User: A leucine juts from a target helix into a largely nonpolar site on this cyanobacterial anti-sigma-factor antagonist. What binder suits that surface?

Target: MRSVETSVKVVRPVGALTSANVDAFKEEMIHAITSTSANEVAIDMAAVDSVDNSGLIALLAGCDTAKRHRKRLSLCDVAPRVRIVFELAQLDRAVSMVDSQELQAA

Starting minibinder: HSEEEEEEERRREKIEYLKEFIRRSEQTFERIKREFQEAGESEEAEEEFEYIRRIAYGFYSLLKSILRRLEEQQ

In silico complex, binder last:
């Protein structure tokens, strides 16, 4: 049995998340979520300057995959213009909300 | 029978959820629009708002397409 370190798997996309590069990012993100032994995957958005519909759909797919695999998905250092777009898709609530298992049922 | 009624109710719940999601997103966009109008009328602000508007409309078009498909299955 291999020892599991509790750490965060980090994915670092660069540039615009548009149809030009979103497929590679989505593949990396989904692979990180499904294959990591860590309980959390963080997407470091510091180098991302814009996101279009393709990027939003990819991130929503990542959120769904993380829920199914019981992983936390977080977004770090999101630029102001990108954060506004995330509000439209309500991603700021989906990634900032813990899953129902972490909520106190009380 | 009972399974059919449960599936119908589950579809109805998805439709209501999606309608509310779209409504909230449109309200968020209207708030953002007002904030840009109050912040001033520079070329930079107009370009930034146009970027946001283009993404919002594309996103709403997608969501409304999904909603229409769910409603047609009734």
């Amino acid at each position: 049995m291999r020892s599991v370190e509790t750490s965060v798997k980090v994915v670092r996309p660069v540039g615009a998340l548009t149809s030009a590069n979103v497929d590679a990012f989505k593949e990396e993100m989904i692979h990180a979520i499904t294959s990591t032994s860590a309980n959390e995957v963080a997407i470091d958005m510091a180098a991302v300057d814009s996101v279009d519909n393709s990027g939003l759909i990819a991130l929503l797919a990542g959120c769904d995959t993380a829920k199914r695999h019981r992983k936390r998905l977080s977004l770090c250092d999101v630029a102001p213009r990108v954060r506004i777009v995330f509000e439209l898709a309500q991603l700021d609530r989906a990634v900032s909300m813990v899953d129902s298992q972490e909520l106190q049922a009380a | 029978h009972s399974e059919e009624e449960e599936e119908e109710e589950r579809r109805r719940e998805k439709i209501e959820y999606l309608k509310e999601f779209i409504r909230r997103s449109e309200q968020t966009f209207e708030r953002i629009k007002r904030e840009f109008q109050e912040a001033g009328e520079s070329e930079e602000a107009e370009e930034e708002f146009e970027y946001i508007r283009r993404i919002a409309y594309g996103f709403y078009s997608l969501l409304k397409s999904i909603l229409r498909r769910l409603e047609e299955q009734q």

Advisor: That leucine is the target's Leu88, faced by two binder helices. Every structure and binding effect here is a computational prediction, not a measurement. Each variant's swaps are made in the binder and compared with the reference, the best design so far.

User: What does Arg24→Lys + Tyr51→Phe + Ile55→Leu do?

Advisor: It greatly impairs predicted binding, leaving no reliable pose. In the reference, Arg24 hydrogen-bonds to target Gln90, Tyr51 to the target's Val51 backbone, and Ile55 rests on target Asp52 and Val85. Losing the tyrosine hydroxyl may matter, but the swaps can't be separated.

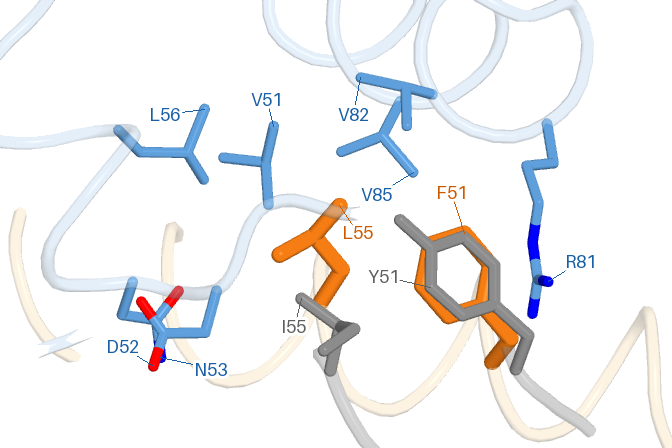
Ile55→Leu and Tyr51→Phe near target Val51, Asp52 and Val85, with old side chains gray, new ones orange and target residues blue. Dashes in these pictures mark polar contacts in a single prediction; some don't hold up in repeat predictions, and the text doesn't count them.

User: Would Ile52→Val + Tyr60→Phe bind less well than the reference?

Advisor: No, it is predicted to bind better and becomes the reference. Val52 keeps the contact with target Ile84, and Phe60, like the tyrosine, only grazes Leu88. Binder Ser25 gains a hydrogen bond to Gln90, and binder Phe59 reaches target Ile57. Slimmer side chains may let the helices settle closer.

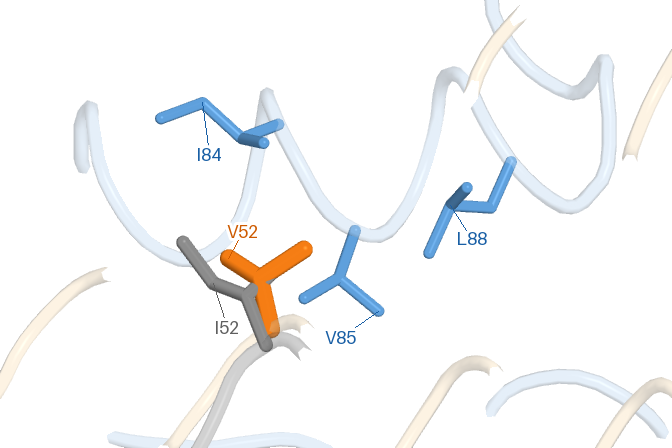
Ile52→Val beside target Ile84, Val85 and Leu88.

User: How does Ser25→Tyr + Ile55→Met affect binding strength?

Advisor: Predicted strength falls sharply. Tyr25 lies against target Leu88 but gives up serine's hydrogen bonds to that residue's backbone and to Gln90. Met55 spreads onto target Val51 and Asn53, while binder Phe59 loses Ile57. The added packing apparently cannot compensate.

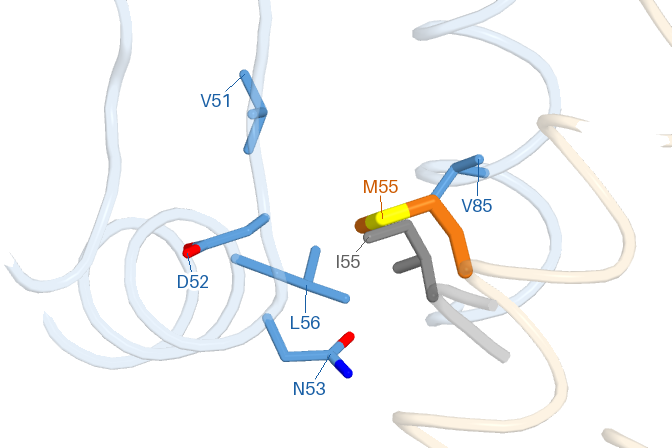
Ile55→Met among target Val51, Asp52, Asn53 and Val85.

User: Explain what Phe21→Arg + Phe29→Val does.

Advisor: Modelled binding is much weaker, with no trustworthy placement. Phe21 had covered target Leu60, Ala89 and Gln90, and Phe29 met Leu88. A charge and a shorter side chain probably serve these mostly greasy patches poorly.

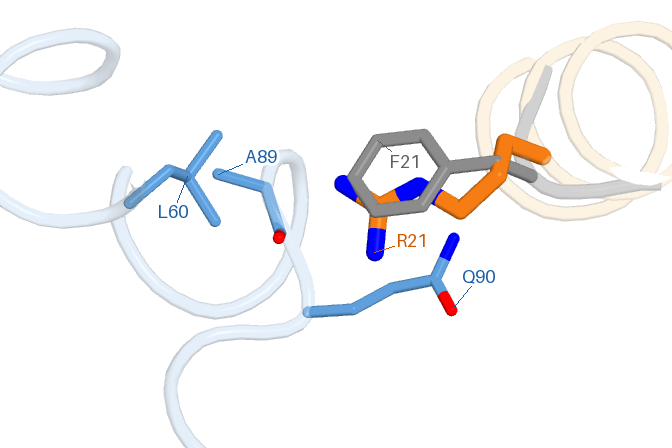
Phe21→Arg laid onto the earlier pose, near target Leu60, Ala89 and Gln90.

User: Would Arg24→Tyr + Glu48→Val + Phe59→Ile bind less well?

Advisor: Yes, far less well in the prediction. Tyr24 still touches target Gln90 and removes a like-charge pairing with Arg93, and Val48 leans on target Arg81. Ile59, however, keeps only Leu56 and Ala89, losing the ring's reach to Asn53, Ile57 and Leu60, a plausible cause.

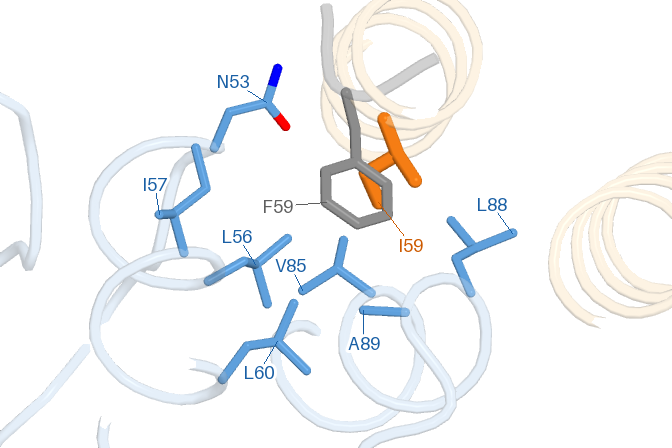
Phe59→Ile facing target Leu56, Ile57, Leu60 and Ala89.

User: What is the impact of Glu48→His?

Advisor: Predicted strength is essentially unaffected, so the reference stays. Glu48 only skims target Arg81 and Ile84 in this reference. His48 contacts Arg81 and hydrogen-bonds to its backbone, while binder Tyr51 loses target Ser50, perhaps an even trade.

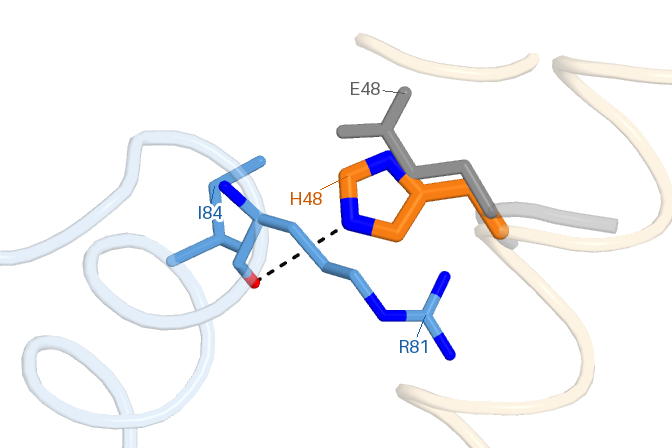
Glu48→His beside target Arg81 and Ile84.

User: What does Phe21→Leu + Phe59→Met + Leu62→Trp do?

Advisor: It severely impairs computed binding. Leu21 leaves target Leu60 and Ala89 for Arg93 and Ala94, Met59 loses Asn53, Ile57 and Leu60, and position 62 trades Ile57 for Leu60, Val98 and Leu103. The binder seems to shift, also losing Ser25's hydrogen bond to Gln90.

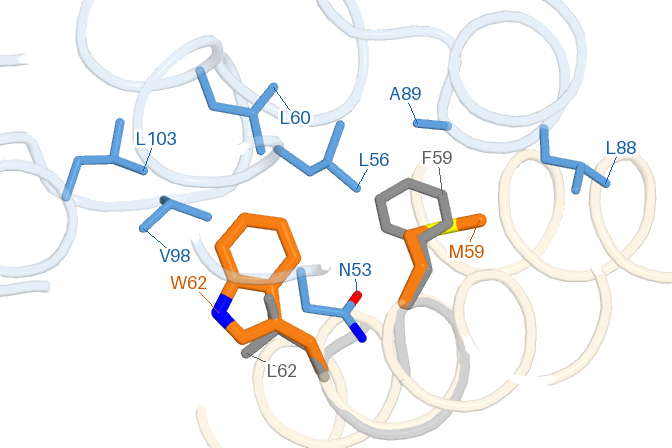
Phe59→Met and Leu62→Trp near target Leu56, Leu60 and Val98, with the old binder laid onto the new pose.

User: Would Ile32→Val + Ala56→Phe + Gly58→Leu bind less well?

Advisor: Yes, predicted binding is far poorer and the pose uncertain. Ile32 had touched target Ile84 and Leu88, Ala56 sat against Leu88, and Gly58 brushed Asn53. Bulk at those two small positions may prevent close approach.

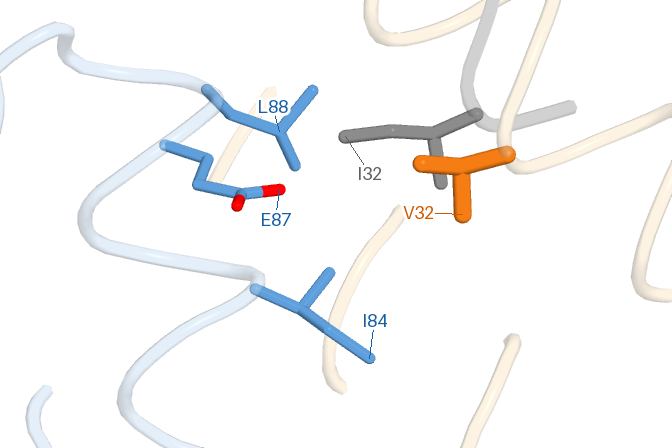
Ile32→Val near target Ile84, Glu87 and Leu88.

User: How does Thr28→Val + Val52→Phe + Ile55→Arg affect strength?

Advisor: Computed strength drops steeply, with no dependable pose. Thr28 had met target Glu87 and Leu88, Val52 met Ile84, and Ile55 met Asp52 and Val85. Arginine could in principle pair with Asp52, but it and phenylalanine may crowd the neighbouring nonpolar surface.

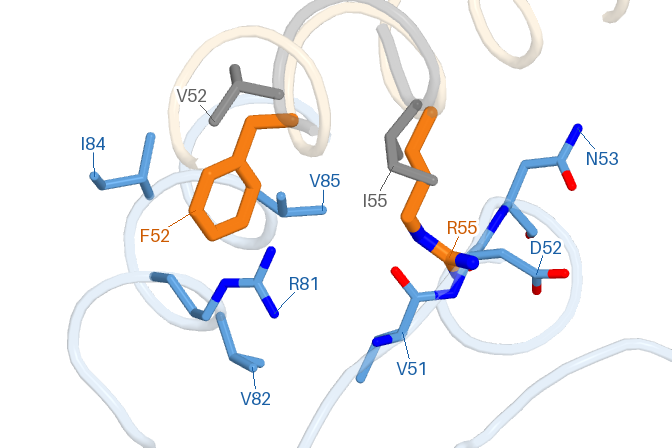
Ile55→Arg and Val52→Phe laid onto the earlier pose, near target Asp52, Ile84 and Val85.

User: Explain the effect of Phe21→Trp + Arg31→Tyr + Ile55→Leu.

Advisor: Predicted binding is greatly impaired, and no convincing complex forms. Tyrosine cannot make Arg31's salt bridge to target Glu87, tryptophan may overfill the space by Leu60 and Ala89, and leucine changes the shape facing Val85. Any could be responsible.

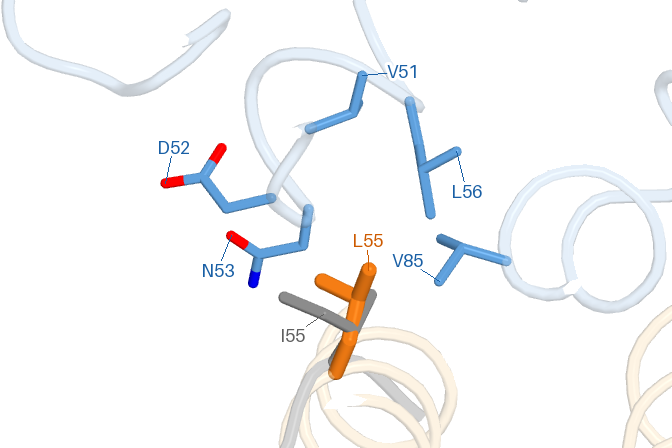
Ile55→Leu laid onto the earlier pose, near target Asp52, Leu56 and Val85.

User: Would Ile55→Val bind less well?

Advisor: No, it is expected to bind better, and it becomes the reference. Valine retains target Asp52 and Val85, and binder Val52 now reaches Val85 too. Removing one carbon while keeping the branching near the backbone probably gives a snugger fit.

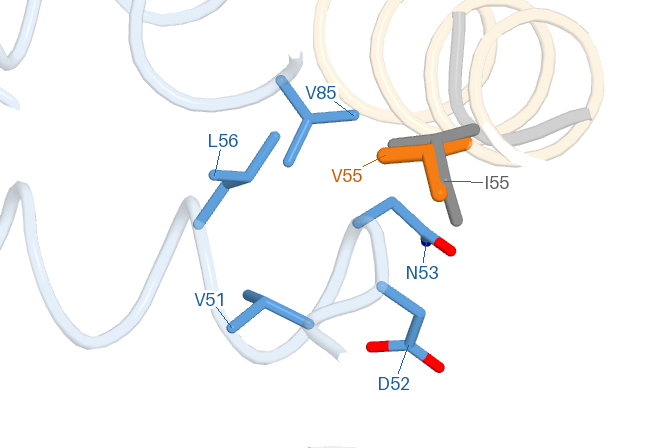
Ile55→Val beside target Asp52, Leu56 and Val85.

User: What is the impact of Glu43→Pro + Glu44→Arg + Glu46→Arg?

Advisor: Predicted strength hardly changes, and the reference stands. None of these positions consistently touches the target before or after, which probably explains why even charge reversals are tolerated.

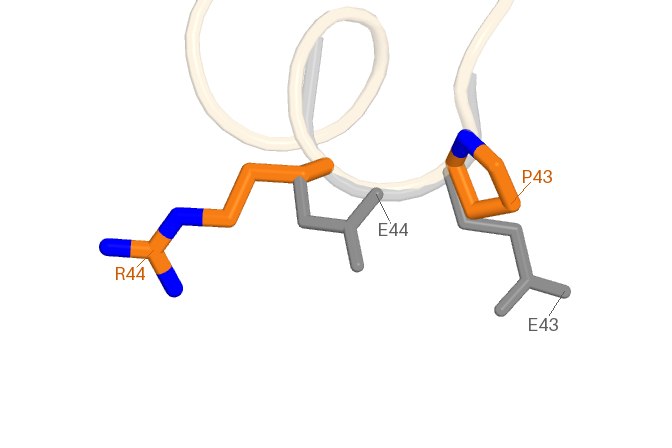
Glu43→Pro and Glu44→Arg, with no target residue close enough to draw.

User: What does Tyr17→Phe + Arg31→His + Val55→Ala do?

Advisor: It weakens modelled binding considerably. Position 17 has no lasting target contact either way. His31 loses the salt bridge to target Glu87, and Ala55 keeps Val85 but loses Asp52. Binder Arg24 also lets go of Gln90, and Phe21 of Leu60, suggesting a general loosening.

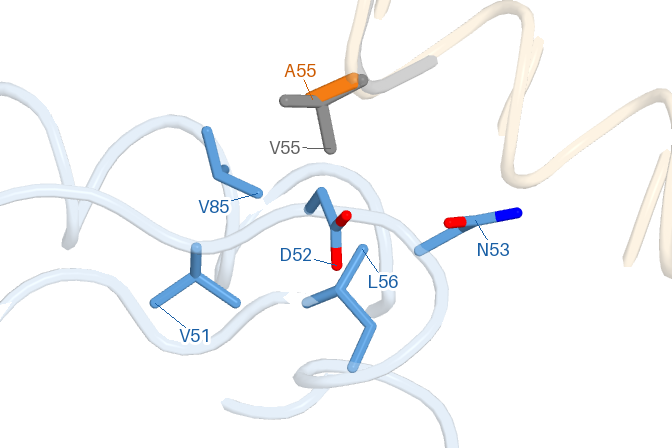
Val55→Ala near target Asp52 and Val85.

User: Would Phe21→Val bind less well?

Advisor: Yes, much less well by prediction. Phenylalanine spans target Leu60, Ala89 and Gln90, with a backbone hydrogen bond to Gln90, whereas valine just grazes Gln90. Binder Ser25 loses its bond to Gln90 as well. This lone swap suggests the ring anchors that end of the interface.

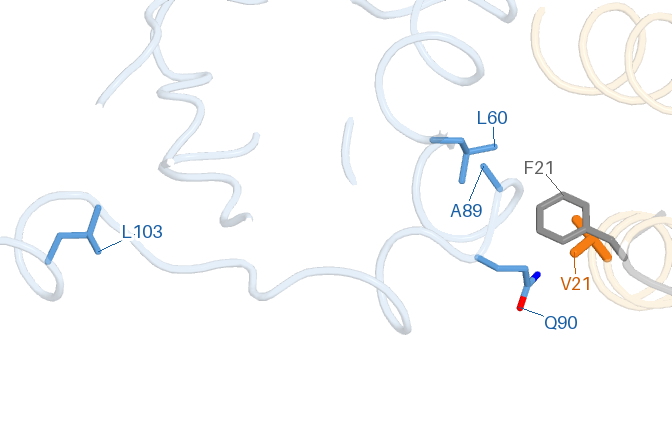
Phe21→Val facing target Leu60, Ala89 and Gln90.

User: How does Phe21→Leu + Phe36→Leu + Tyr51→Leu affect strength?

Advisor: Predicted strength decreases greatly, without a credible pose. Phe36 only brushed target Ile84, but Tyr51 lay across Ser50, Arg81 and Val85 while bonding to the Val51 backbone. Leucine offers no hydroxyl there, and probably cannot match Phe21's reach either.

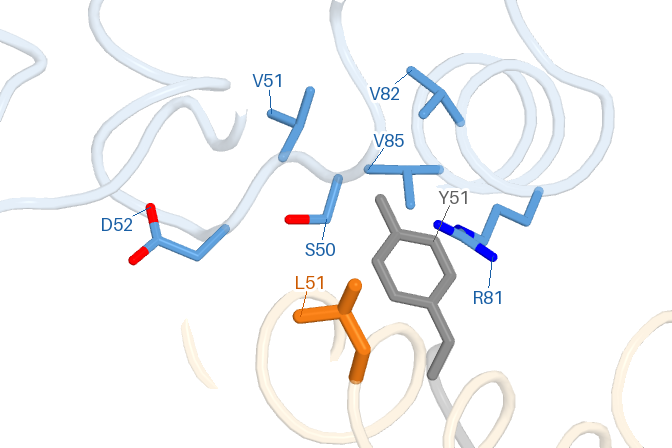
Tyr51→Leu among target Ser50, Val51, Arg81 and Val85.

User: Explain what Phe29→Tyr + Phe49→Trp + Leu62→Ala does.

Advisor: It enhances predicted binding and becomes the reference. Tyr29 stays on target Leu88, position 49 remains out of contact, and Ala62 only skims Asn53, which leucine had pressed against, and Ile57. Binder Phe60 gains Leu88 as Thr28 and Ala56 lose it, and Val52 loses Val85. These contacts don't clearly explain the gain.

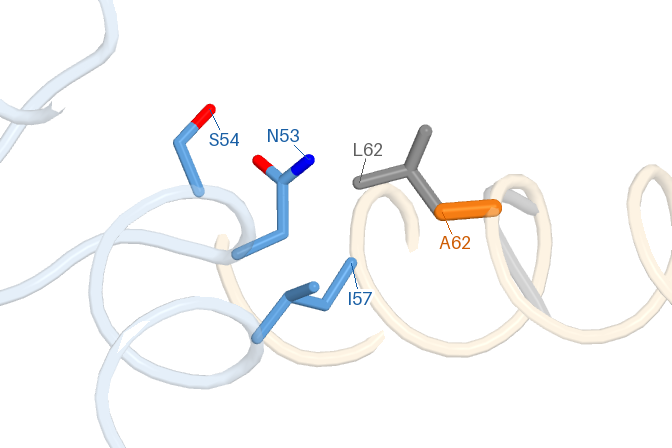
Leu62→Ala near target Asn53, Ser54 and Ile57.

User: Would Glu48→Asp + Ala56→Ile + Phe59→His bind less well?

Advisor: Yes, computed binding is far weaker. Asp48 preserves this reference's salt bridge to target Arg81, and Ile56 presses on Val85 and Leu88. But His59 loses Ile57, Leu60 and Leu88, and binder Phe21 slips off Leu60 and Ala89. A more polar ring and added bulk may together displace the binder.

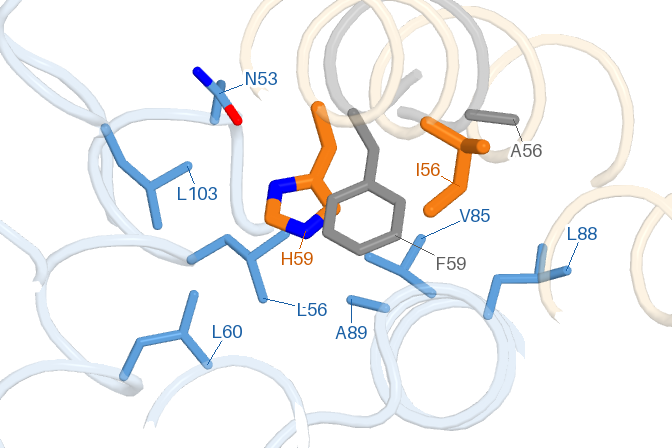
Phe59→His and Ala56→Ile near target Leu56, Val85 and Leu88, with the old binder laid onto the new pose.

User: Which design is best overall?

Advisor: The one carrying Phe29→Tyr + Phe49→Trp + Ile52→Val + Ile55→Val + Tyr60→Phe + Leu62→Ala. It is predicted to bind far better than the start, with a confidently modelled interface.

Final binder: HSEEEEEEERRREKIEYLKEFIRRSEQTYERIKREFQEAGESEEAEEEWEYVRRVAYGFFSALKSILRRLEEQQ

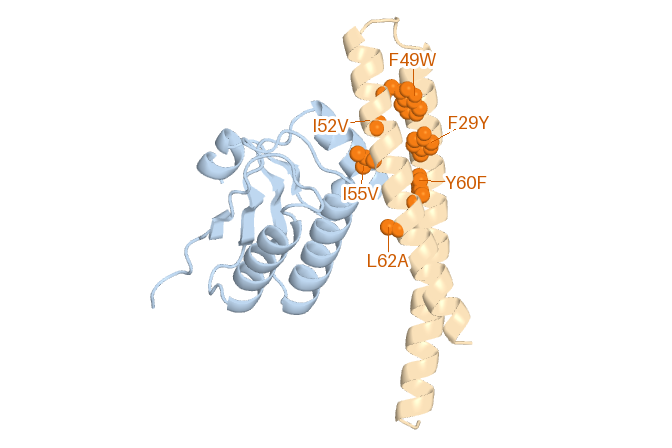
The final complex, with the target pale blue, the binder pale orange and side chains that differ from the start as orange spheres.

User: What does this target want from a binder?

Advisor: The predictions favor phenylalanine at binder position 21, over target Leu60 and Ala89, and at 59, across Leu56, Ile57 and Leu60. They favor compact valines at 52 and 55 against Ile84 and Val85, with Tyr29 and Phe60 meeting Leu88. Around this core, binder Arg24 and Ser25 hydrogen-bond to Gln90, Arg31 pairs with Glu87, and Tyr51 bonds to the target's Val51 backbone. Position 48 accepts glutamate or histidine, and 43, 44 and 46 appear tolerant.

The evidence is cleanest for Phe21 and Val55, since most other swaps come in groups. With that caveat, the predictions argue against replacing the rings at 21, 51 or 59, adding bulk at 52, 55 or 56, trimming 55 to alanine, or giving up the polar contacts of Ser25 and Arg31.